Interviewer: The target is a bacterial 4-carboxymuconolactone decarboxylase: MIDALADIAPDFATYLFEFPFGDIYSRPGLSLRDREIATIAALAAMGTAQPQLKVHIEAGLNVGLSREEITEILMQMAVYAGFPAALNGLFAAREVFAARPVAEPPE

The starting design is a 91-residue minibinder: SAEEAIAAHEEAVEQPLSLWQVYALLVDVLDQMIPVLRRMQALYRRERELGPEDAEERARINREIRRLKRRNRRIERVLMRAMAKLEAFVQ

The two are predicted to dock like this:
Amino acid sequence: MIDALADIAPDFATYLFEFPFGDIYSRPGLSLRDREIATIAALAAMGTAQPQLKVHIEAGLNVGLSREEITEILMQMAVYAGFPAALNGLFAAREVFAARPVAEPPE
Amino acid sequence: SAEEAIAAHEEAVEQPLSLWQVYALLVDVLDQMIPVLRRMQALYRRERELGPEDAEERARINREIRRLKRRNRRIERVLMRAMAKLEAFVQ
Repeated sequence: MIDALADIAPDFATYLFEFPFGDIYSRPGLSLRDREIATIAALAAMGTAQPQLKVHIEAGLNVGLSREEITEILMQMAVYAGFPAALNGLFAAREVFAARPVAEPPE
Repeated sequence: SAEEAIAAHEEAVEQPLSLWQVYALLVDVLDQMIPVLRRMQALYRRERELGPEDAEERARINREIRRLKRRNRRIERVLMRAMAKLEAFVQ
């Protein structure tokens, strides 16, 4: 029951009734950066939510993750979710990276 | 303004959109959401620094958090609708 978690998650019942994404993400216990790391890893490992994975790769870039860091997160999923899931995640990231403007090299 | 941008996104997500337009809307909505979330995190961090004698500041912070939550819920509804559209293209 919800009350059984009060010792470690005292406000969790509020989230269950409201269930807003932002109420979790705005909690100060993890940075937005770390929250996107966790979300990208979870979506890549689940493998069933490619559009959501791409959106969260975009969000990760916006909160300060580098392309290299996102690639490392996705490669790490080969260990836990297998190579097909990791490869699909890497292809999703490549699509996101290709759609974003990159700073032009100096002339 | 922030309120005008939210209203524009609310209107846009109800239109017939191409795949590219849905993706562009998702990016714009994320860009709108991140500053709201950052502000809320900063307010929560400030609240944790307050003591019992800071009741006025705590009340002010809590009012601002509630305002930002309302704004964020509007943005989140657009995000969820745009995500549903994106999923329909992939199916």

Where do they meet?

Designer: The binder's second and third helices lie across two stretches of the target, Phe21 to Leu32 and Pro51 to Val63. All structures here are computed, and the effects on binding are predicted from them rather than measured.

Interviewer: Swapped residues are always the binder's, and their partners the target's. What about Ile34 to Phe with Gln41 to Val?

Designer: Ile34 touches Asn62 and Val63, while Gln41 hydrogen-bonds to the target backbone at Tyr25, Arg27 and Leu30. Predicted affinity is about unchanged, so the start remains the running best. Val41 loses those bonds, but Phe34's wider contacts and new hydrogen bonds from binder Arg38 and Arg45 may compensate.

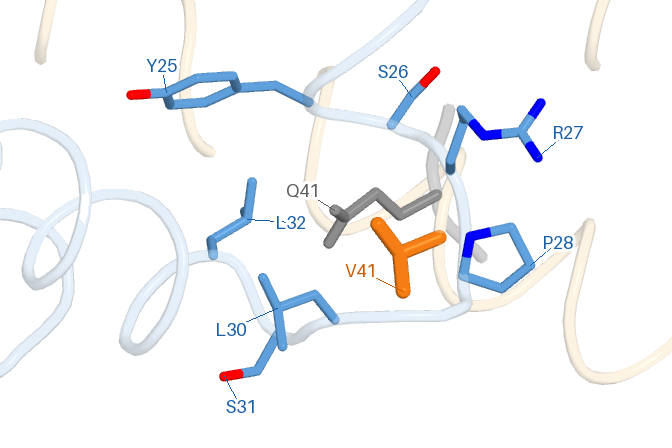
Gln41 to Val, with the old side chain gray, the new one orange, and target residues, including Tyr25, Ser26 and Leu32, blue. Dashes in these pictures mark polar contacts in a single prediction; some don't hold up in repeat predictions, and the text doesn't count them.

Interviewer: And Asp31 to Leu, Ile34 to Glu, Gln41 to Leu and Met83 to His?

Designer: Besides the contacts of Ile34 and Gln41, this involves Asp31's hydrogen bond to Asn62 and Met83's packing against Gln52 and Val55. The variant is predicted to bind more weakly. No reliable pose emerges, so blaming lost hydrogen bonds or a buried charge is guesswork.

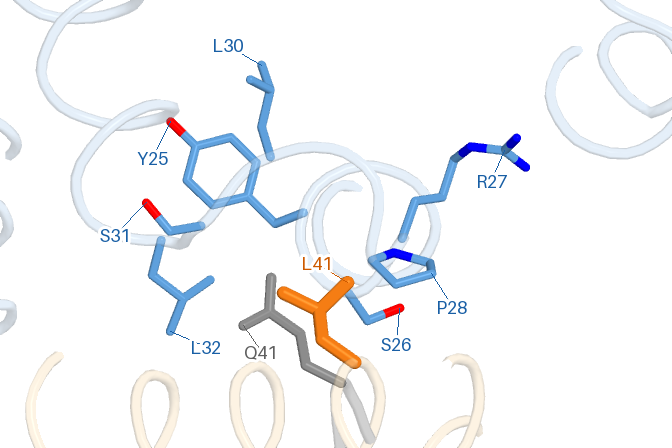
Gln41 to Leu, laid onto the earlier design's pose, near target Tyr25, Arg27 and Leu30.

Interviewer: Leu30 to Lys with Arg73 to Gly?

Designer: Binder Leu30 rests on Val55 and Ala59, and Arg73 forms a salt bridge with Asp23. Predicted affinity decreases. The binder's placement is uncertain, but adding charge to a nonpolar contact and removing a bridge could each hurt.

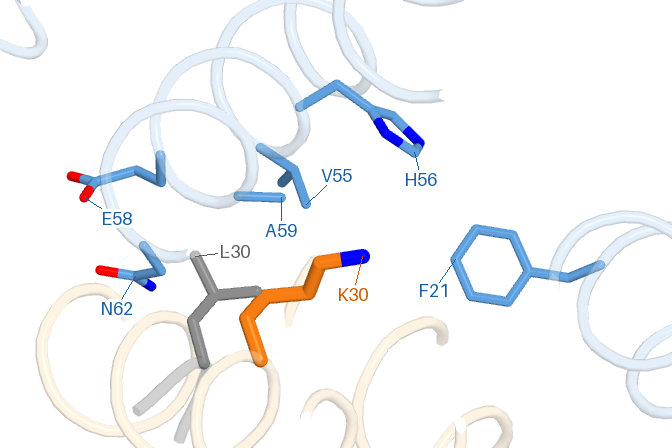
Leu30 to Lys near target Val55, Glu58 and Ala59.

Interviewer: What about Trp20 to Leu with Val27 to Arg?

Designer: Trp20 has no consistent partner, and Val27 touches Glu58. This variant is predicted to bind far more tightly and becomes the running best. Leu20 meets Ala99, while binder Arg27 makes a backbone hydrogen bond to Asn62 and lies against Arg100 despite their like charges. Binder Tyr23 shifts its hydrogen bond from Glu58 to Glu95 and touches Val96. Reaching another target helix probably explains the gain.

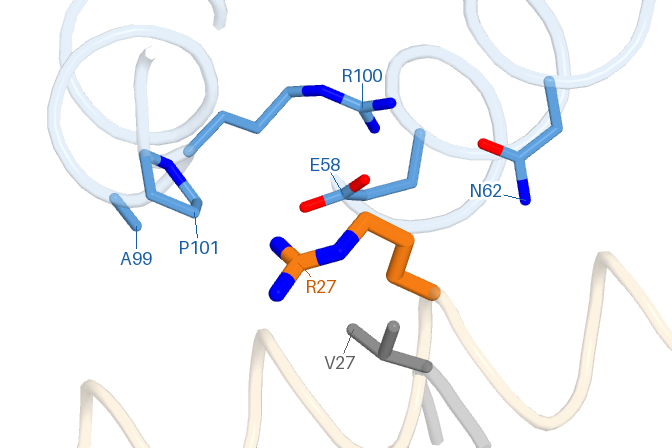
Val27 to Arg near target Glu58, Asn62 and Arg100.

Interviewer: Leu37 to Val with Glu87 to Ile?

Designer: Leu37 sits against Phe21, Tyr25 and Leu32, and Glu87 against Pro51. The pair is predicted to weaken binding greatly. Ile87 keeps Pro51, but Val37 trades Phe21 for Ser26. Shorter valine may fill this hydrophobic patch poorly, though either swap could contribute.

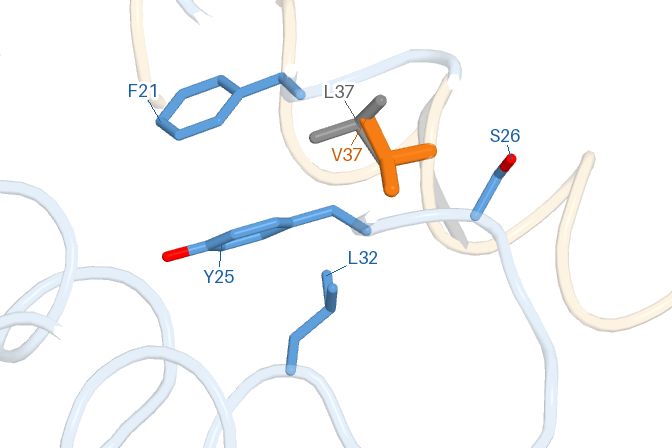
Leu37 to Val beside target Phe21, Tyr25 and Leu32.

Interviewer: What does Leu26 to Ile do?

Designer: Leu26 touches Val55. Predicted affinity increases, and the swap joins the running best. Ile26 lies against Glu58, so its different branching may suit this helix surface, although the contacts explain little.

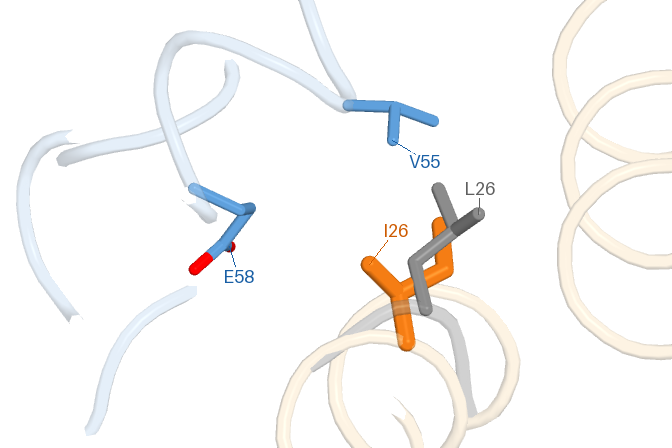
Leu26 to Ile beside target Val55 and Glu58.

Interviewer: Leu30 to Glu with Leu37 to Tyr?

Designer: Binder Leu30 now touches Glu58 and Ala59, and Leu37 touches Gly22, Tyr25 and Leu32. Predicted affinity decreases sharply. Glu30 hydrogen-bonds to Ala59's backbone but puts negative charge beside Glu58, while Tyr37 adds Phe21. Repulsion or crowding may outweigh the added contacts.

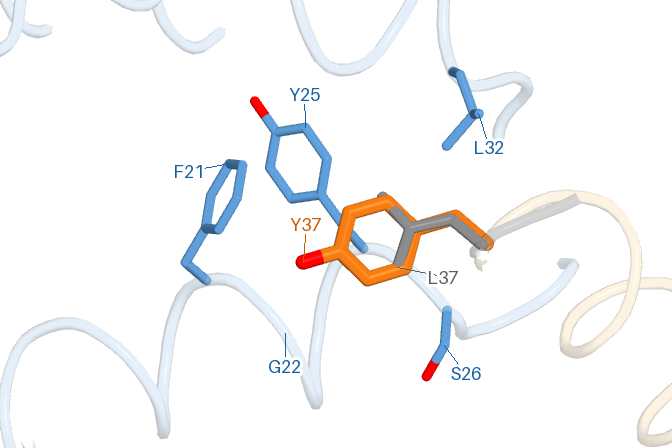
Leu37 to Tyr among target Phe21, Gly22, Tyr25 and Leu32.

Interviewer: How about Arg38 to Glu, Gln41 to Met, Glu76 to Tyr and Met83 to Tyr?

Designer: Arg38 touches Leu32, Gln41 holds the target backbone, Glu76 hydrogen-bonds to Gly22's backbone, and Met83 covers Pro51, Gln52 and Val55. The variant is predicted to bind much more weakly. Both tyrosines find extra partners, but positions 41 and 76 lose their hydrogen bonds, a plausible part of the cost.

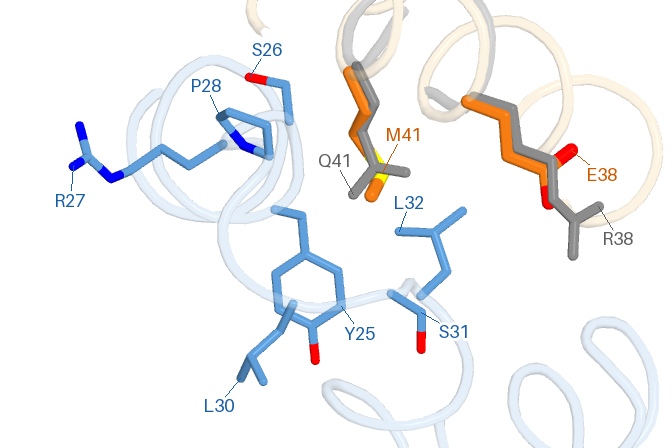
Gln41 to Met and Arg38 to Glu near target Tyr25, Ser26 and Leu32.

Interviewer: Leu30 to Ala with Leu37 to Ile?

Designer: These leucines rest on the patches around Ala59 and Tyr25, respectively. The swaps are predicted to weaken binding greatly. Ala30 only grazes Ala59 and Asn62, Ile37 retains leucine's partners and adds Phe21, and binder Tyr23 loses its packing against Glu58, Glu95 and Val96. Lost packing seems likely to matter, but neither swap is isolated.

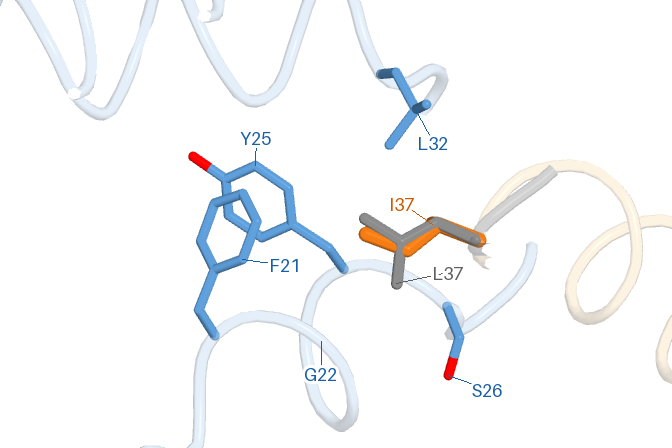
Leu37 to Ile beside target Phe21, Tyr25 and Leu32.

Interviewer: And Met83 to Tyr alone?

Designer: Met83 lies over Pro51, Gln52 and Val55. Predicted affinity decreases. Tyr83 keeps these and adds Phe17, but binder Arg27 loses the Glu58 salt bridge and Ala99 backbone bond it has in the running best. The rigid ring may shift the binder.

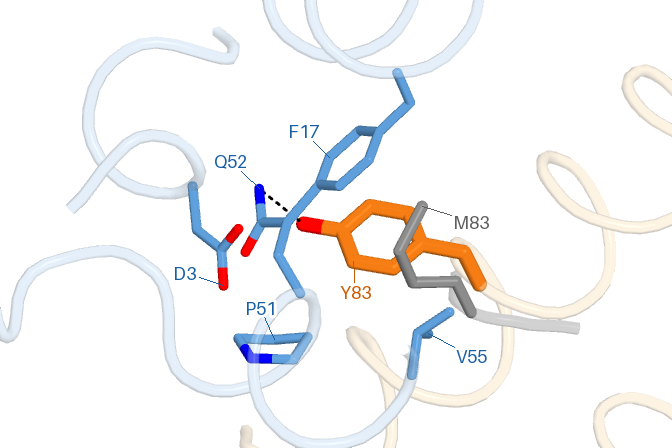
Met83 to Tyr near target Phe17, Pro51, Gln52 and Val55.

Interviewer: Arg38 to Glu with Glu76 to Tyr?

Designer: Arg38 touches Leu32, while Glu76 meets Pro20 and Phe21 and bonds to Gly22. This pair is predicted to bind more weakly. Glu38 keeps Leu32, and Tyr76 lies against Phe17 and Phe21, perhaps a poor exchange for the hydrogen bond.

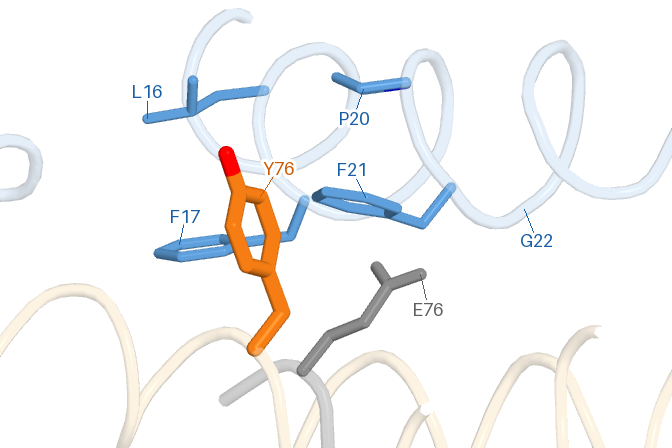
Glu76 to Tyr near target Phe17, Phe21 and Gly22.

Interviewer: What happens with Arg45 to Gly?

Designer: Arg45 touches Pro28 and hydrogen-bonds to its backbone. Predicted affinity holds roughly steady, and the swap is not kept. Gly45 hardly reaches Pro28, suggesting that this bond is dispensable.

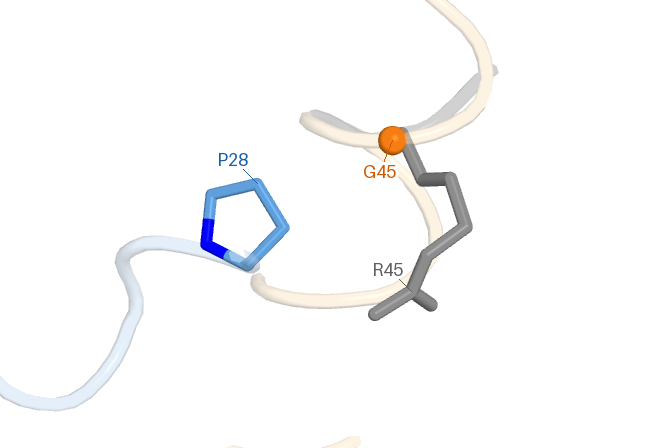
Arg45 to Gly beside target Pro28.

Interviewer: And Arg27 to Gly?

Designer: Binder Arg27 pairs with Glu58, bonds to Ala99's backbone and leans on Arg100. Predicted affinity decreases greatly. Glycine offers only a backbone hydrogen bond to Asn62, so arginine's reach and charge appear important for linking the two target helices.

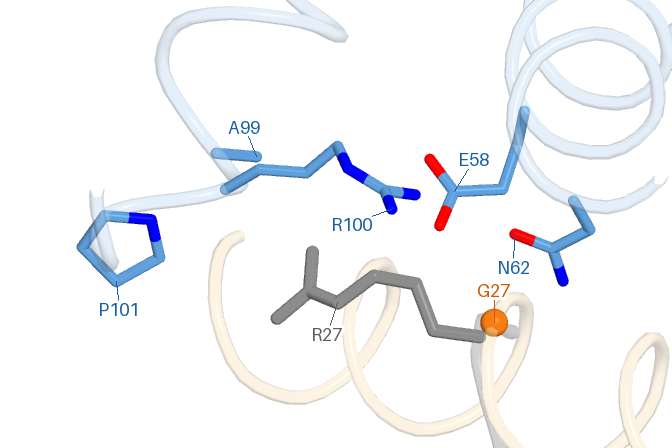
Arg27 to Gly near target Glu58, Ala99 and Arg100.

Interviewer: Val22 to Ala, Arg38 to Glu, Tyr44 to Arg and Asn72 to Gly?

Designer: Val22 has no regular partner, Arg38 touches Leu32, Tyr44 covers Ser26 and Pro28, and Asn72 brushes Gly22. The set is predicted to weaken binding. Arg44 gains a salt bridge to Asp23 and hydrogen bonds to Gly22 and Ser26, but binder Arg27 loses its links to Glu58 and Ala99, which may matter more.

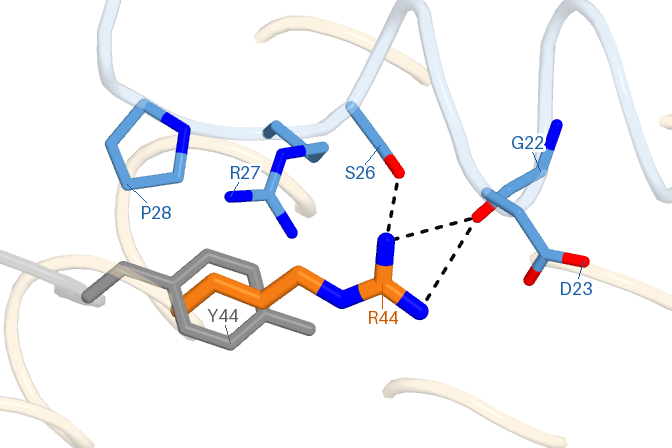
Tyr44 to Arg near target Asp23, Ser26 and Pro28.

Interviewer: What about Arg48 to Glu?

Designer: Arg48 sits near the like-charged target Arg27. Predicted binding is much the same, so the running best stands. Glu48 only skims Pro28, suggesting that charge matters little at this edge.

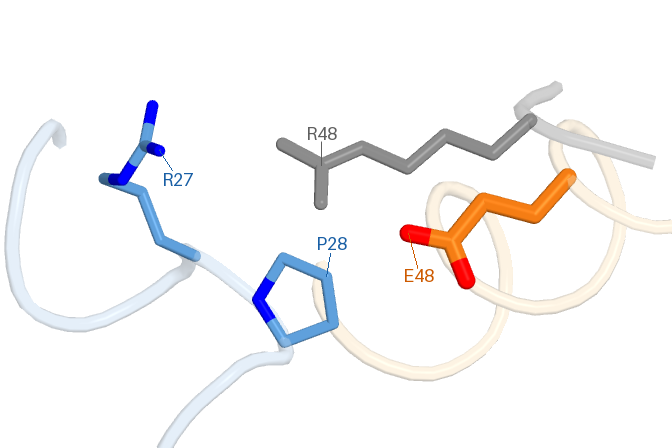
Arg48 to Glu beside target Arg27 and Pro28.

Interviewer: Leu37 to Ala with Glu76 to Tyr?

Designer: Leu37 touches Gly22, Tyr25 and Leu32, and Glu76 bonds to Gly22. The variant is predicted to bind more weakly. Ala37 reaches only Leu32, and Tyr76 again exchanges the bond for aromatic contacts. Both losses may contribute.

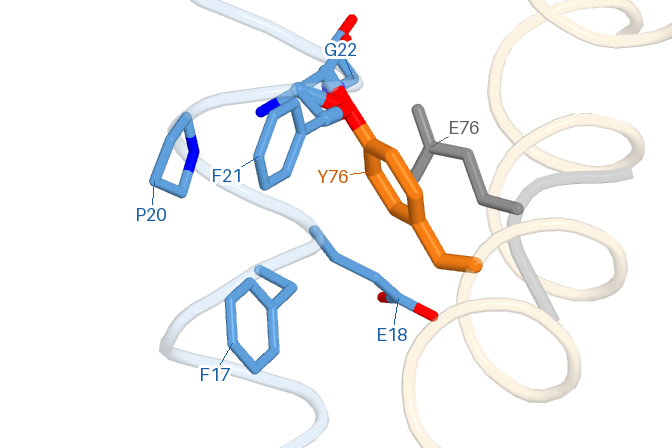
Glu76 to Tyr beside target Phe17, Pro20, Phe21 and Gly22.

Interviewer: Met40 to Arg, Asn72 to Gly, Ile75 to Leu and Val90 to Ser?

Designer: Met40 rests on Ser26, Asn72 brushes Gly22, Ile75 has no stable partner, and Val90 grazes Lys54. Together the swaps are predicted to strengthen binding, and all are kept. Arg40 forms a salt bridge with Asp23 and a hydrogen bond with Ser26, while Ser90 hydrogen-bonds to Lys54. Gly72 and Leu75 make no lasting contact. The new polar links are the likely reason, though no single swap can be credited.

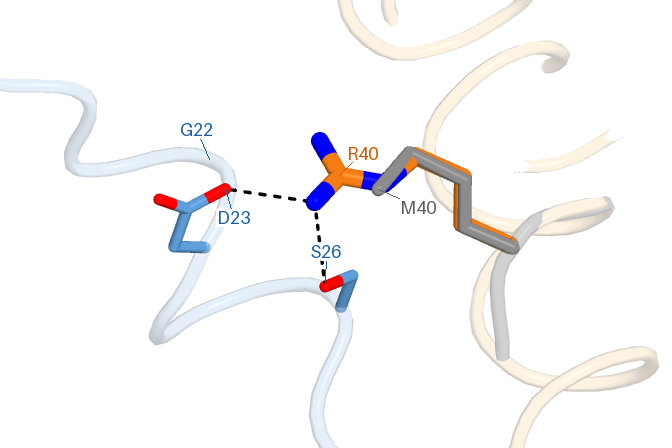
Met40 to Arg near target Gly22, Asp23 and Ser26.

Interviewer: Which design is best overall?

Designer: That last variant, which also carries Leu20, Ile26 and Arg27, is predicted to bind far more tightly than the start: SAEEAIAAHEEAVEQPLSLLQVYALIRDVLDQMIPVLRRRQALYRRERELGPEDAEERARINREIRRLKRRGRRLERVLMRAMAKLEAFSQ

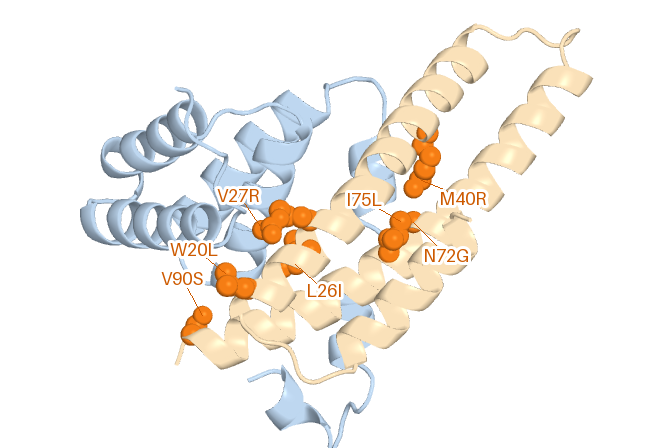
The final complex, with the target pale blue, the binder pale orange, and side chains that differ from the start as orange spheres.

Interviewer: So what does this target want from a binder?

Designer: The predictions most clearly favor arginine at binder position 27, reaching target Glu58 and Ala99, along with isoleucine over leucine at 26 and flexible methionine over tyrosine at 83. Combined swaps suggest keeping leucines at 30 and 37 for nonpolar packing, and Glu76 and, less certainly, Gln41 for bonds to the target backbone. They also favor binder Leu20 and Tyr23 against the helix bearing target Ala99, Arg40 opposite target Asp23, and Ser90 beside target Lys54.

The predictions argue against charged or tiny side chains at binder position 30, reshaping 37, glycine at 27 and tyrosine at 76 or 83, while positions 45 and 48 look tolerant.